# Nanobody design review: ribosomal protein L7A

The target is large subunit ribosomal protein L7A from Candidatus Fimimonas.

Target sequence: MDNNTERTVVGKKQILRFTKANELKRIRIATDADADYVRAIVSVAKAHNVPVETEDTMEQIAHRYGIDVPCGAVGFLK

Starting nanobody, numbered sequentially along the chain: QVKLEESGGGLVQAGGSLRLSCAASGRTFSIYIMGWFRQTPGKERELVAAIYWIVGRTHYADSVKGRFTISRDNAKSTVYLQMNSLKPEDTAVYYCAALSLLSGDWYWGPGTQVTVSS

Every structure and outcome here is a computed view of the interface, and none comes from a laboratory measurement.

## 1. I33M/R57Y/W106E

I33M/R57Y/W106E is predicted to destabilize the complex severely. In the starting binder, Ile33 rests on target Ala35, Arg57 forms a salt bridge with target Asp32, and Trp106 lies against target Arg39. The mutant cannot be placed reliably. Losing the charge pair may contribute, but no single change can be blamed, and the starting sequence remains the working design.

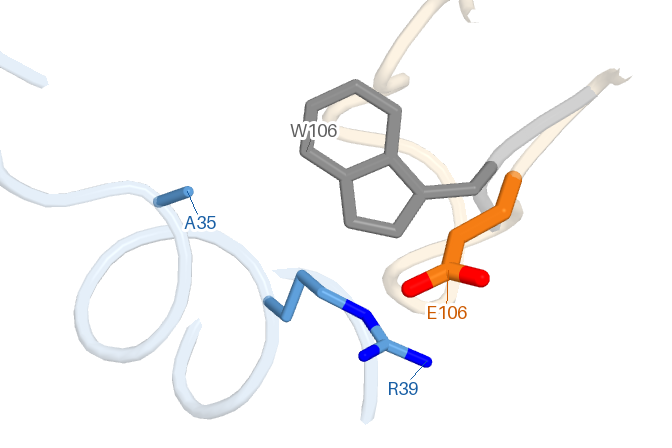
W106E laid onto the earlier pose near target Ala35 and Arg39, with the old side chain gray, the new one orange and target residues blue. These views use one predicted model apiece and draw its polar contacts as dashes; the text goes by what most predictions agree on, which may be fewer bonds.

## 2. L99I/L101G/L102I

This CDR3 mutant, L99I/L101G/L102I, is expected to be a much weaker binder. Beforehand, Leu99 meets target Ala35 and Arg39, Leu101 meets target Thr54, and Leu102 grazes target Lys46. Afterward, no dependable pose emerges. Glycine removes a side chain and loosens the backbone, a possible cost that cannot be separated from the other changes.

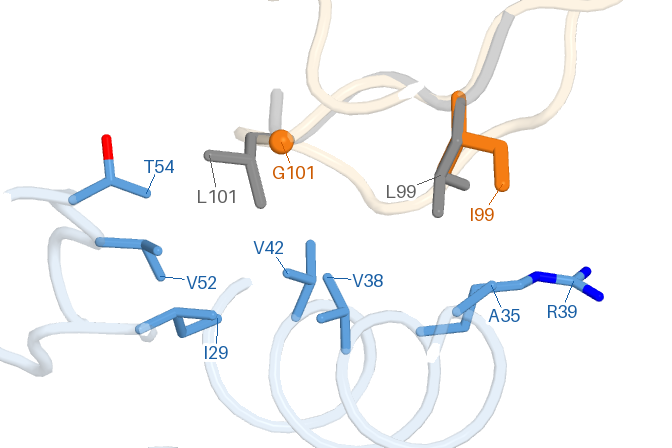
L101G and L99I overlaid on the earlier pose, with target residues including Ala35, Arg39 and Thr54.

## 3. Y32I

Y32I is predicted to be highly damaging. Tyr32 in CDR1 nestles against target Ile29, Thr31 and Val38 and hydrogen-bonds to the target backbone at Ala30, Asp32 and Ala33. Isoleucine is hydrophobic but has neither the reach nor the hydroxyl, which may be why the mutant finds no convincing position.

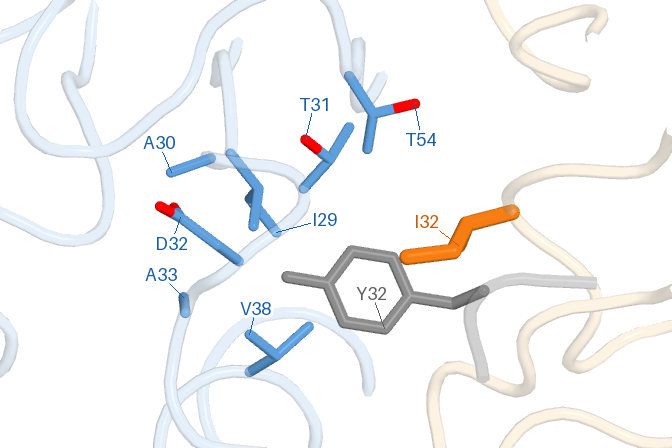
Y32I beside target Ile29 through Ala33, Val38 and Thr54.

## 4. Y32N

A large destabilization is predicted for Y32N, and its placement is uncertain. Asparagine can form hydrogen bonds, but it is probably too short to reach the target backbone as tyrosine does, and it offers little surface to target Val38.

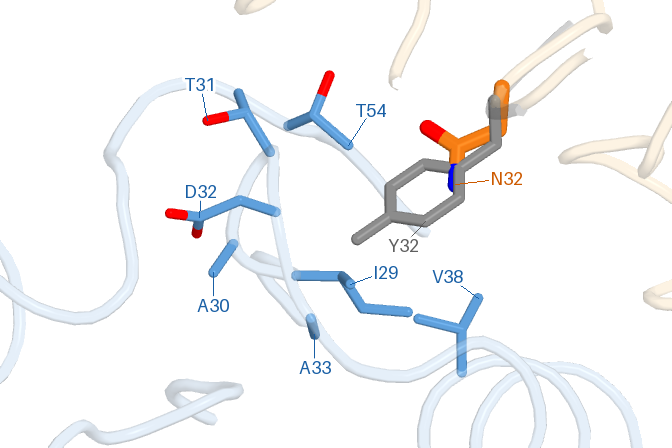
Y32N superimposed on the earlier pose near target Ile29 through Ala33 and Val38.

## 5. L102S

L102S is predicted to be advantageous and joins the working design. Both the old leucine and the new serine in CDR3 only brush target Lys46, so the contacts do not explain the gain. A small polar residue may simply suit a position where leucine finds little to bury itself against.

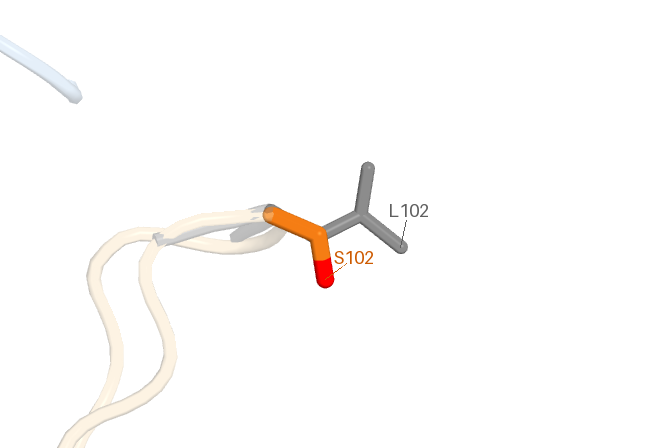
L102S, with no target residue near enough to be drawn.

## 6. V55N/S102R/W106F

The combination V55N/S102R/W106F is predicted to be very damaging. In the working design, Val55 skims target Thr31, Asp32 and Thr57, Ser102 is near target Lys46, and Trp106 leans on target Arg39. The mutant has no trustworthy pose. Arginine near a lysine could be repelled, though any of the changes might be responsible.

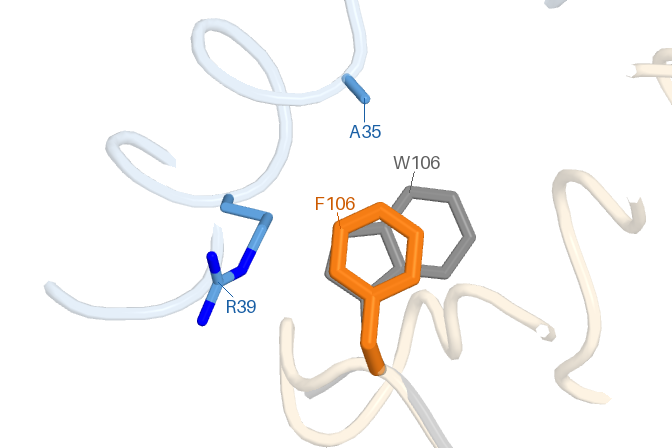
W106F laid onto the earlier pose beside target Ala35 and Arg39.

## 7. W106F

With W106F alone, the nanobody is expected to be a weaker binder. Phe106 still lies against target Arg39, but the backbone of binder Gly104 loses its hydrogen bond to that arginine. The smaller ring may support the arrangement of CDR3 around Arg39 less well, and Trp106 stays in the working design.

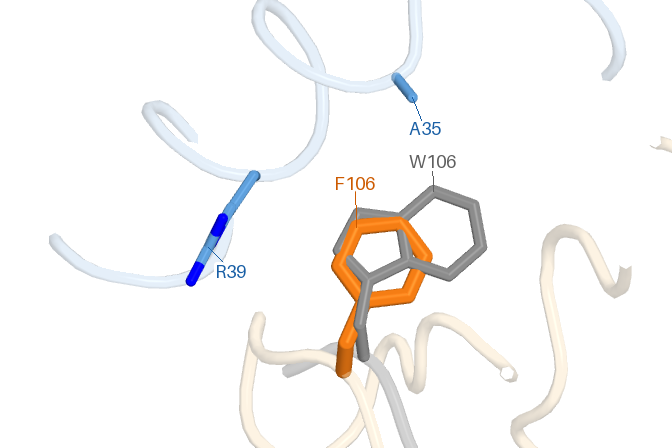
W106F with target Ala35 and Arg39.

## 8. Y32N/R57H/L99D

Y32N/R57H/L99D is predicted to destabilize the complex greatly, leaving no reliable pose. It removes the tyrosine that grips the target backbone, the arginine paired with target Asp32, and the leucine against target Ala35 and Arg39. Y32N was already very damaging alone, so little can be inferred about the other two changes.

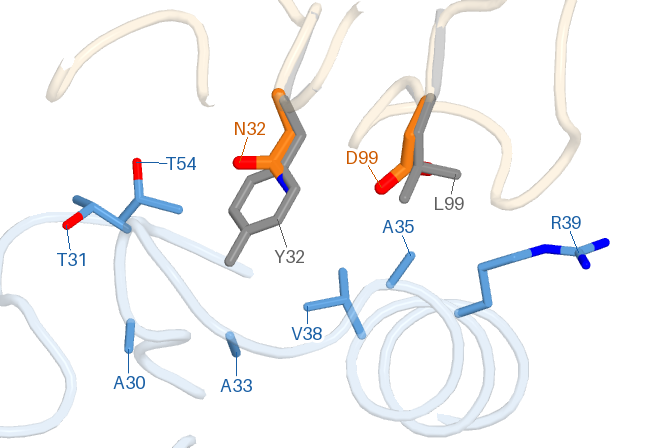
Y32N and L99D overlaid on the earlier pose, with target residues including Thr31, Ala35, Val38 and Arg39.

## 9. Y52L

Y52L is expected to give a far weaker binder. Tyr52 in CDR2 covers target Asp32 and Ala33 and hydrogen-bonds to the Ala33 backbone. Leucine supplies neither a flat ring nor a polar tip, which may explain why this mutant cannot be positioned with confidence.

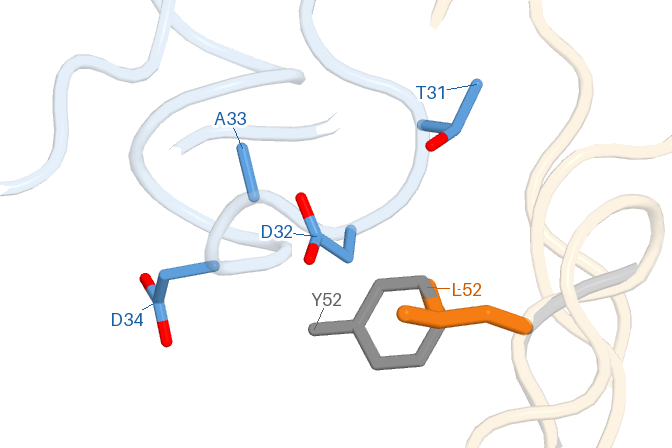
Y52L set onto the earlier pose beside target Thr31 through Asp34.

## 10. Y32F

Y32F is predicted to destabilize the complex. Phe32 stays in place against target Ile29, Ala30, Thr31, Ala33 and Val38, but the hydrogen bonds to the target backbone disappear. The penalty is milder than with isoleucine or asparagine, suggesting that the ring seats the binder and the hydroxyl adds a further hold.

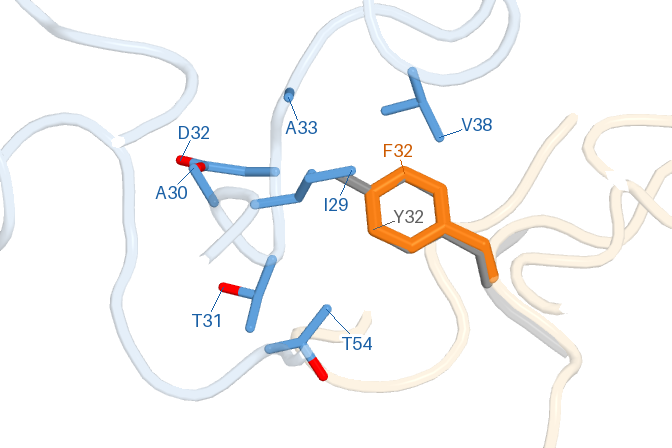
Y32F among target Ile29 through Ala33, Val38 and Thr54.

## 11. I54R/S102I/S103E

I54R/S102I/S103E is predicted to be damaging. Binder position 54 trades packing against target Thr31 for hydrogen bonds to target Thr54, including its backbone. Position 102 still only grazes target Lys46, while Glu103 turns a faint contact into a salt bridge with that lysine. At target Arg39, binder Asp105 gains a salt bridge and Gly104 loses its backbone hydrogen bond. The new polar contacts may not repay the cost of shedding water and losing packing, but the cause is not isolated.

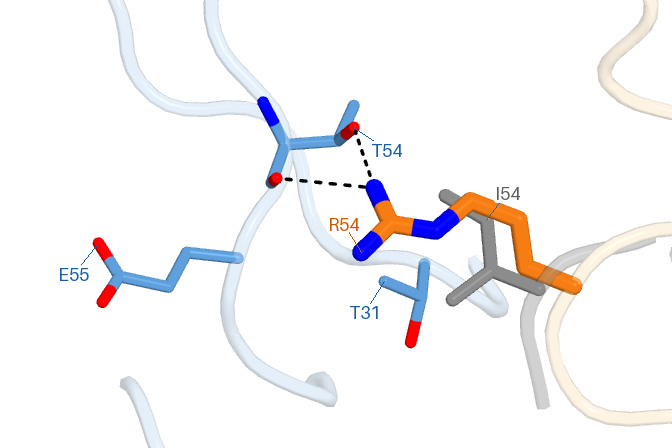
I54R near target Thr31, Thr54 and Glu55.

## 12. Y52Q

Severe damage is predicted for Y52Q, which yields no credible pose. Glutamine could in principle replace the tyrosine's hydrogen bond to target Ala33, but its flexible chain is probably a poor substitute for a rigid ring lying across target Asp32 and Ala33.

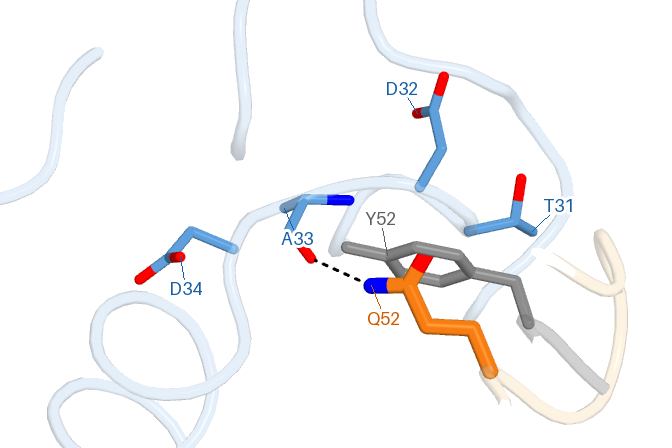
Y52Q with target Thr31 through Asp34.

## 13. Y52D

The Y52D mutant is expected to be a much weaker binder, and its position on the target is unresolved. Aspartate gives up the ring and would bring a negative charge close to target Asp32 and Asp34, a likely mismatch with this acidic loop.

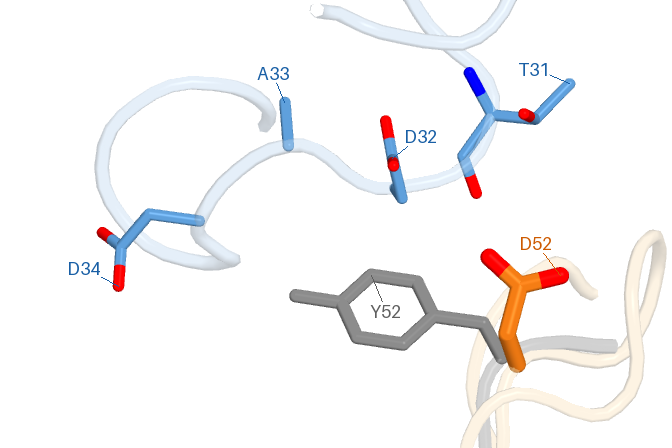
Y52D superimposed on the earlier pose near target Thr31 through Asp34.

## 14. Y52F

Y52F is predicted to be damaging, though less so than the other replacements here. Phe52 keeps the packing against target Asp32 and Ala33 and loses the hydrogen bond to the Ala33 backbone. As at binder position 32, both ring and hydroxyl appear to contribute, and the working design retains both tyrosines.

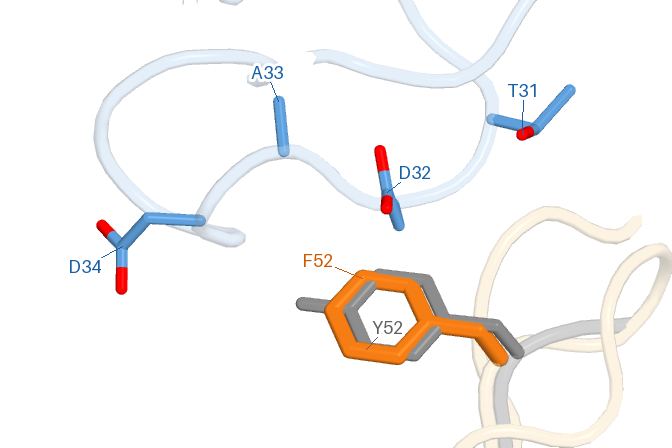
Y52F beside target Thr31 through Asp34.

## 15. V55N

On its own, V55N is predicted to destabilize the complex sharply. Val55 in CDR2 makes only glancing contact with target Thr31, Asp32 and Thr57, yet asparagine leaves the binder without a settled pose. Such light contacts do not explain the size of the loss, but this change could be enough to account for mutant 6.

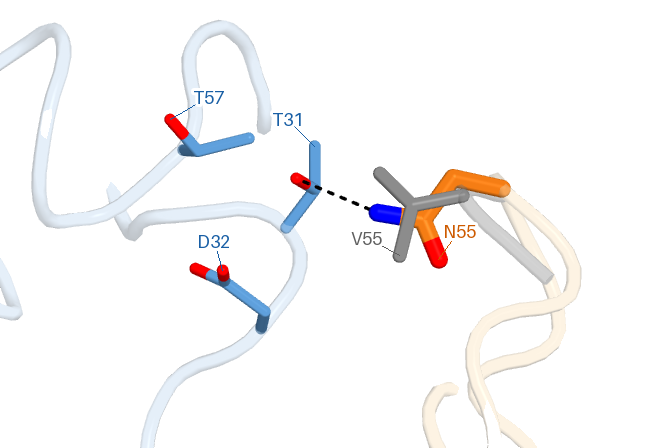
V55N near target Thr31, Asp32 and Thr57.

## 16. V55L

A far weaker binder is expected from V55L. Valine's light touch on the target gives way to an uncertain placement, even though leucine is also nonpolar. Size or branching may therefore matter, perhaps by shaping CDR2 around the neighboring Tyr52 and Arg57.

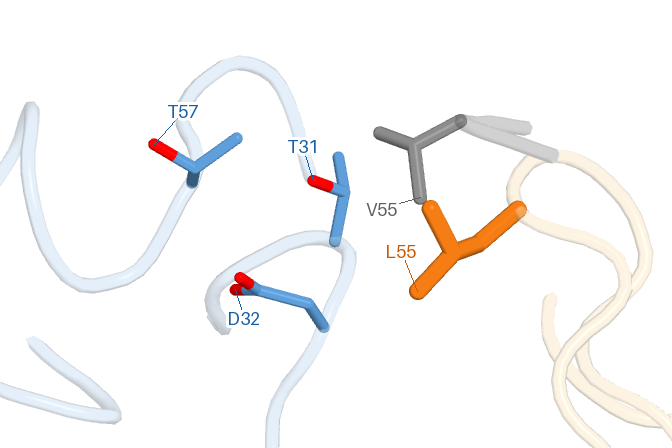
V55L with target Thr31, Asp32 and Thr57.

## 17. L101I

L101I is predicted to stabilize the complex and is carried forward alongside L102S. In the preceding working design, Leu101 only skims target Ile29, Val38, Val42 and Thr54, whereas Ile101 settles against Ile29, Val42 and Thr54. The side chains are the same size, so branching nearer the backbone probably gives a better fit to this largely nonpolar patch.

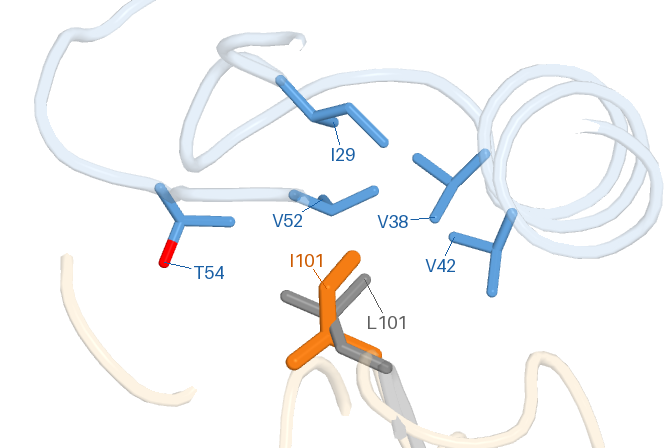
L101I among target Ile29, Val38, Val42, Val52 and Thr54.

## 18. V55S

V55S is predicted to be strongly damaging. Ser55 still brushes target Thr31 and Asp32 and loses only a faint contact with target Thr57, too little to explain the result. Together with asparagine and leucine, serine suggests that this position needs both valine's compact, branched shape and its nonpolar character.

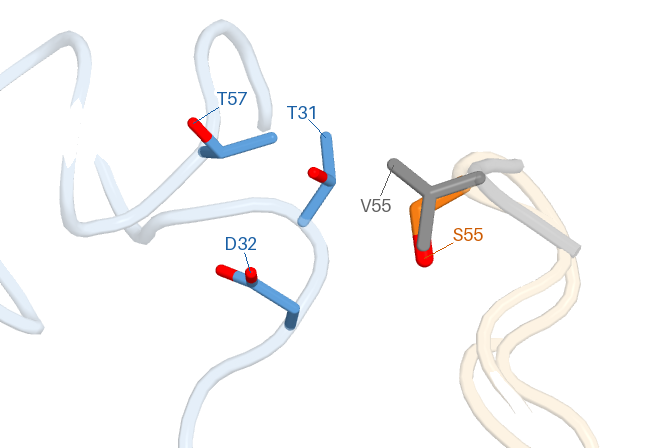
V55S beside target Thr31, Asp32 and Thr57.

## 19. F29S/S103A/W106Y

F29S/S103A/W106Y is expected to be a stronger binder and becomes the working design. Binder position 29 has no persistent target contact before or after. Ala103 keeps serine's light touch on target Lys46 but not on Val42, and Tyr106 takes over tryptophan's packing against target Arg39.

The rest of CDR3 shifts its contacts. Leu99 exchanges target Ala35 for Val38, and Ile101 exchanges target Ile29 for Val52. Binder Asp105 gains a salt bridge to Arg39 as Gly104 loses its backbone hydrogen bond. That bridge may offset a loss left uncompensated in W106F, but it also appears in the damaging mutant 11, so it is no guarantee of a gain. None of the three changes can be credited individually.

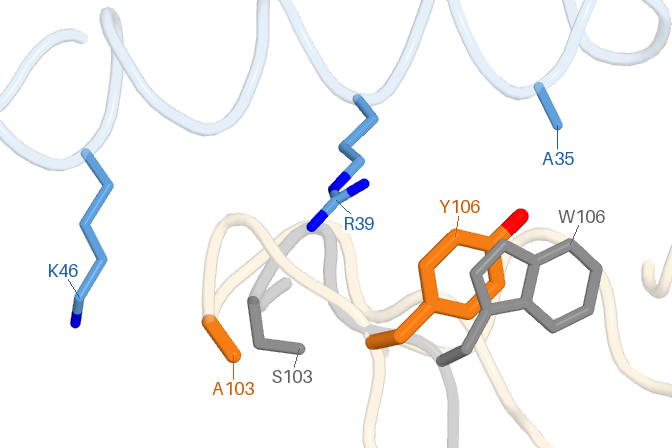
W106Y and S103A with target Ala35, Arg39 and Lys46.

## The final design

The best design overall carries F29S/L101I/L102S/S103A/W106Y. It is expected to be a much stronger binder than the starting nanobody, and its interface is modelled with confidence.

Final sequence: QVKLEESGGGLVQAGGSLRLSCAASGRTSSIYIMGWFRQTPGKERELVAAIYWIVGRTHYADSVKGRFTISRDNAKSTVYLQMNSLKPEDTAVYYCAALSISAGDYYWGPGTQVTVSS

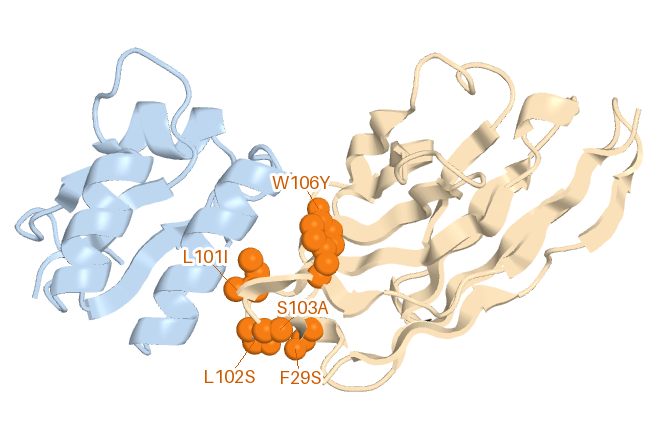
The whole final complex, with the target pale blue, the binder pale orange and side chains that differ from the start as orange spheres.

## What this target wants from a binder

The predictions favor tyrosines at binder positions 32 and 52, where the rings lie against the target loop from Ala30 to Ala33 and the hydroxyls bond to its backbone. Valine is preferred at binder position 55 despite its slight contact. Binder Ile33 on target Ala35, Ile54 on target Thr31 and Arg57 paired with target Asp32 complete this region, although none was changed alone.

In CDR3, the favored design has branched nonpolar side chains, with Leu99 against target Val38 and Arg39 and Ile101 against target Val42, Val52 and Thr54. Small residues follow at 102 and 103, and the Ser102 backbone hydrogen-bonds to target Lys46. Target Arg39 is met by a negative charge from Asp105 and an aromatic ring from Tyr106, whose benefit is seen only in combination with other changes.

The predictions argue most strongly against nonaromatic residues at binder positions 32 and 52 and against polar or larger residues at 55. Phenylalanine at 32, 52 or 106 carries a smaller but clear cost, and extra salt bridges or hydrogen bonds do not by themselves make a better predicted complex.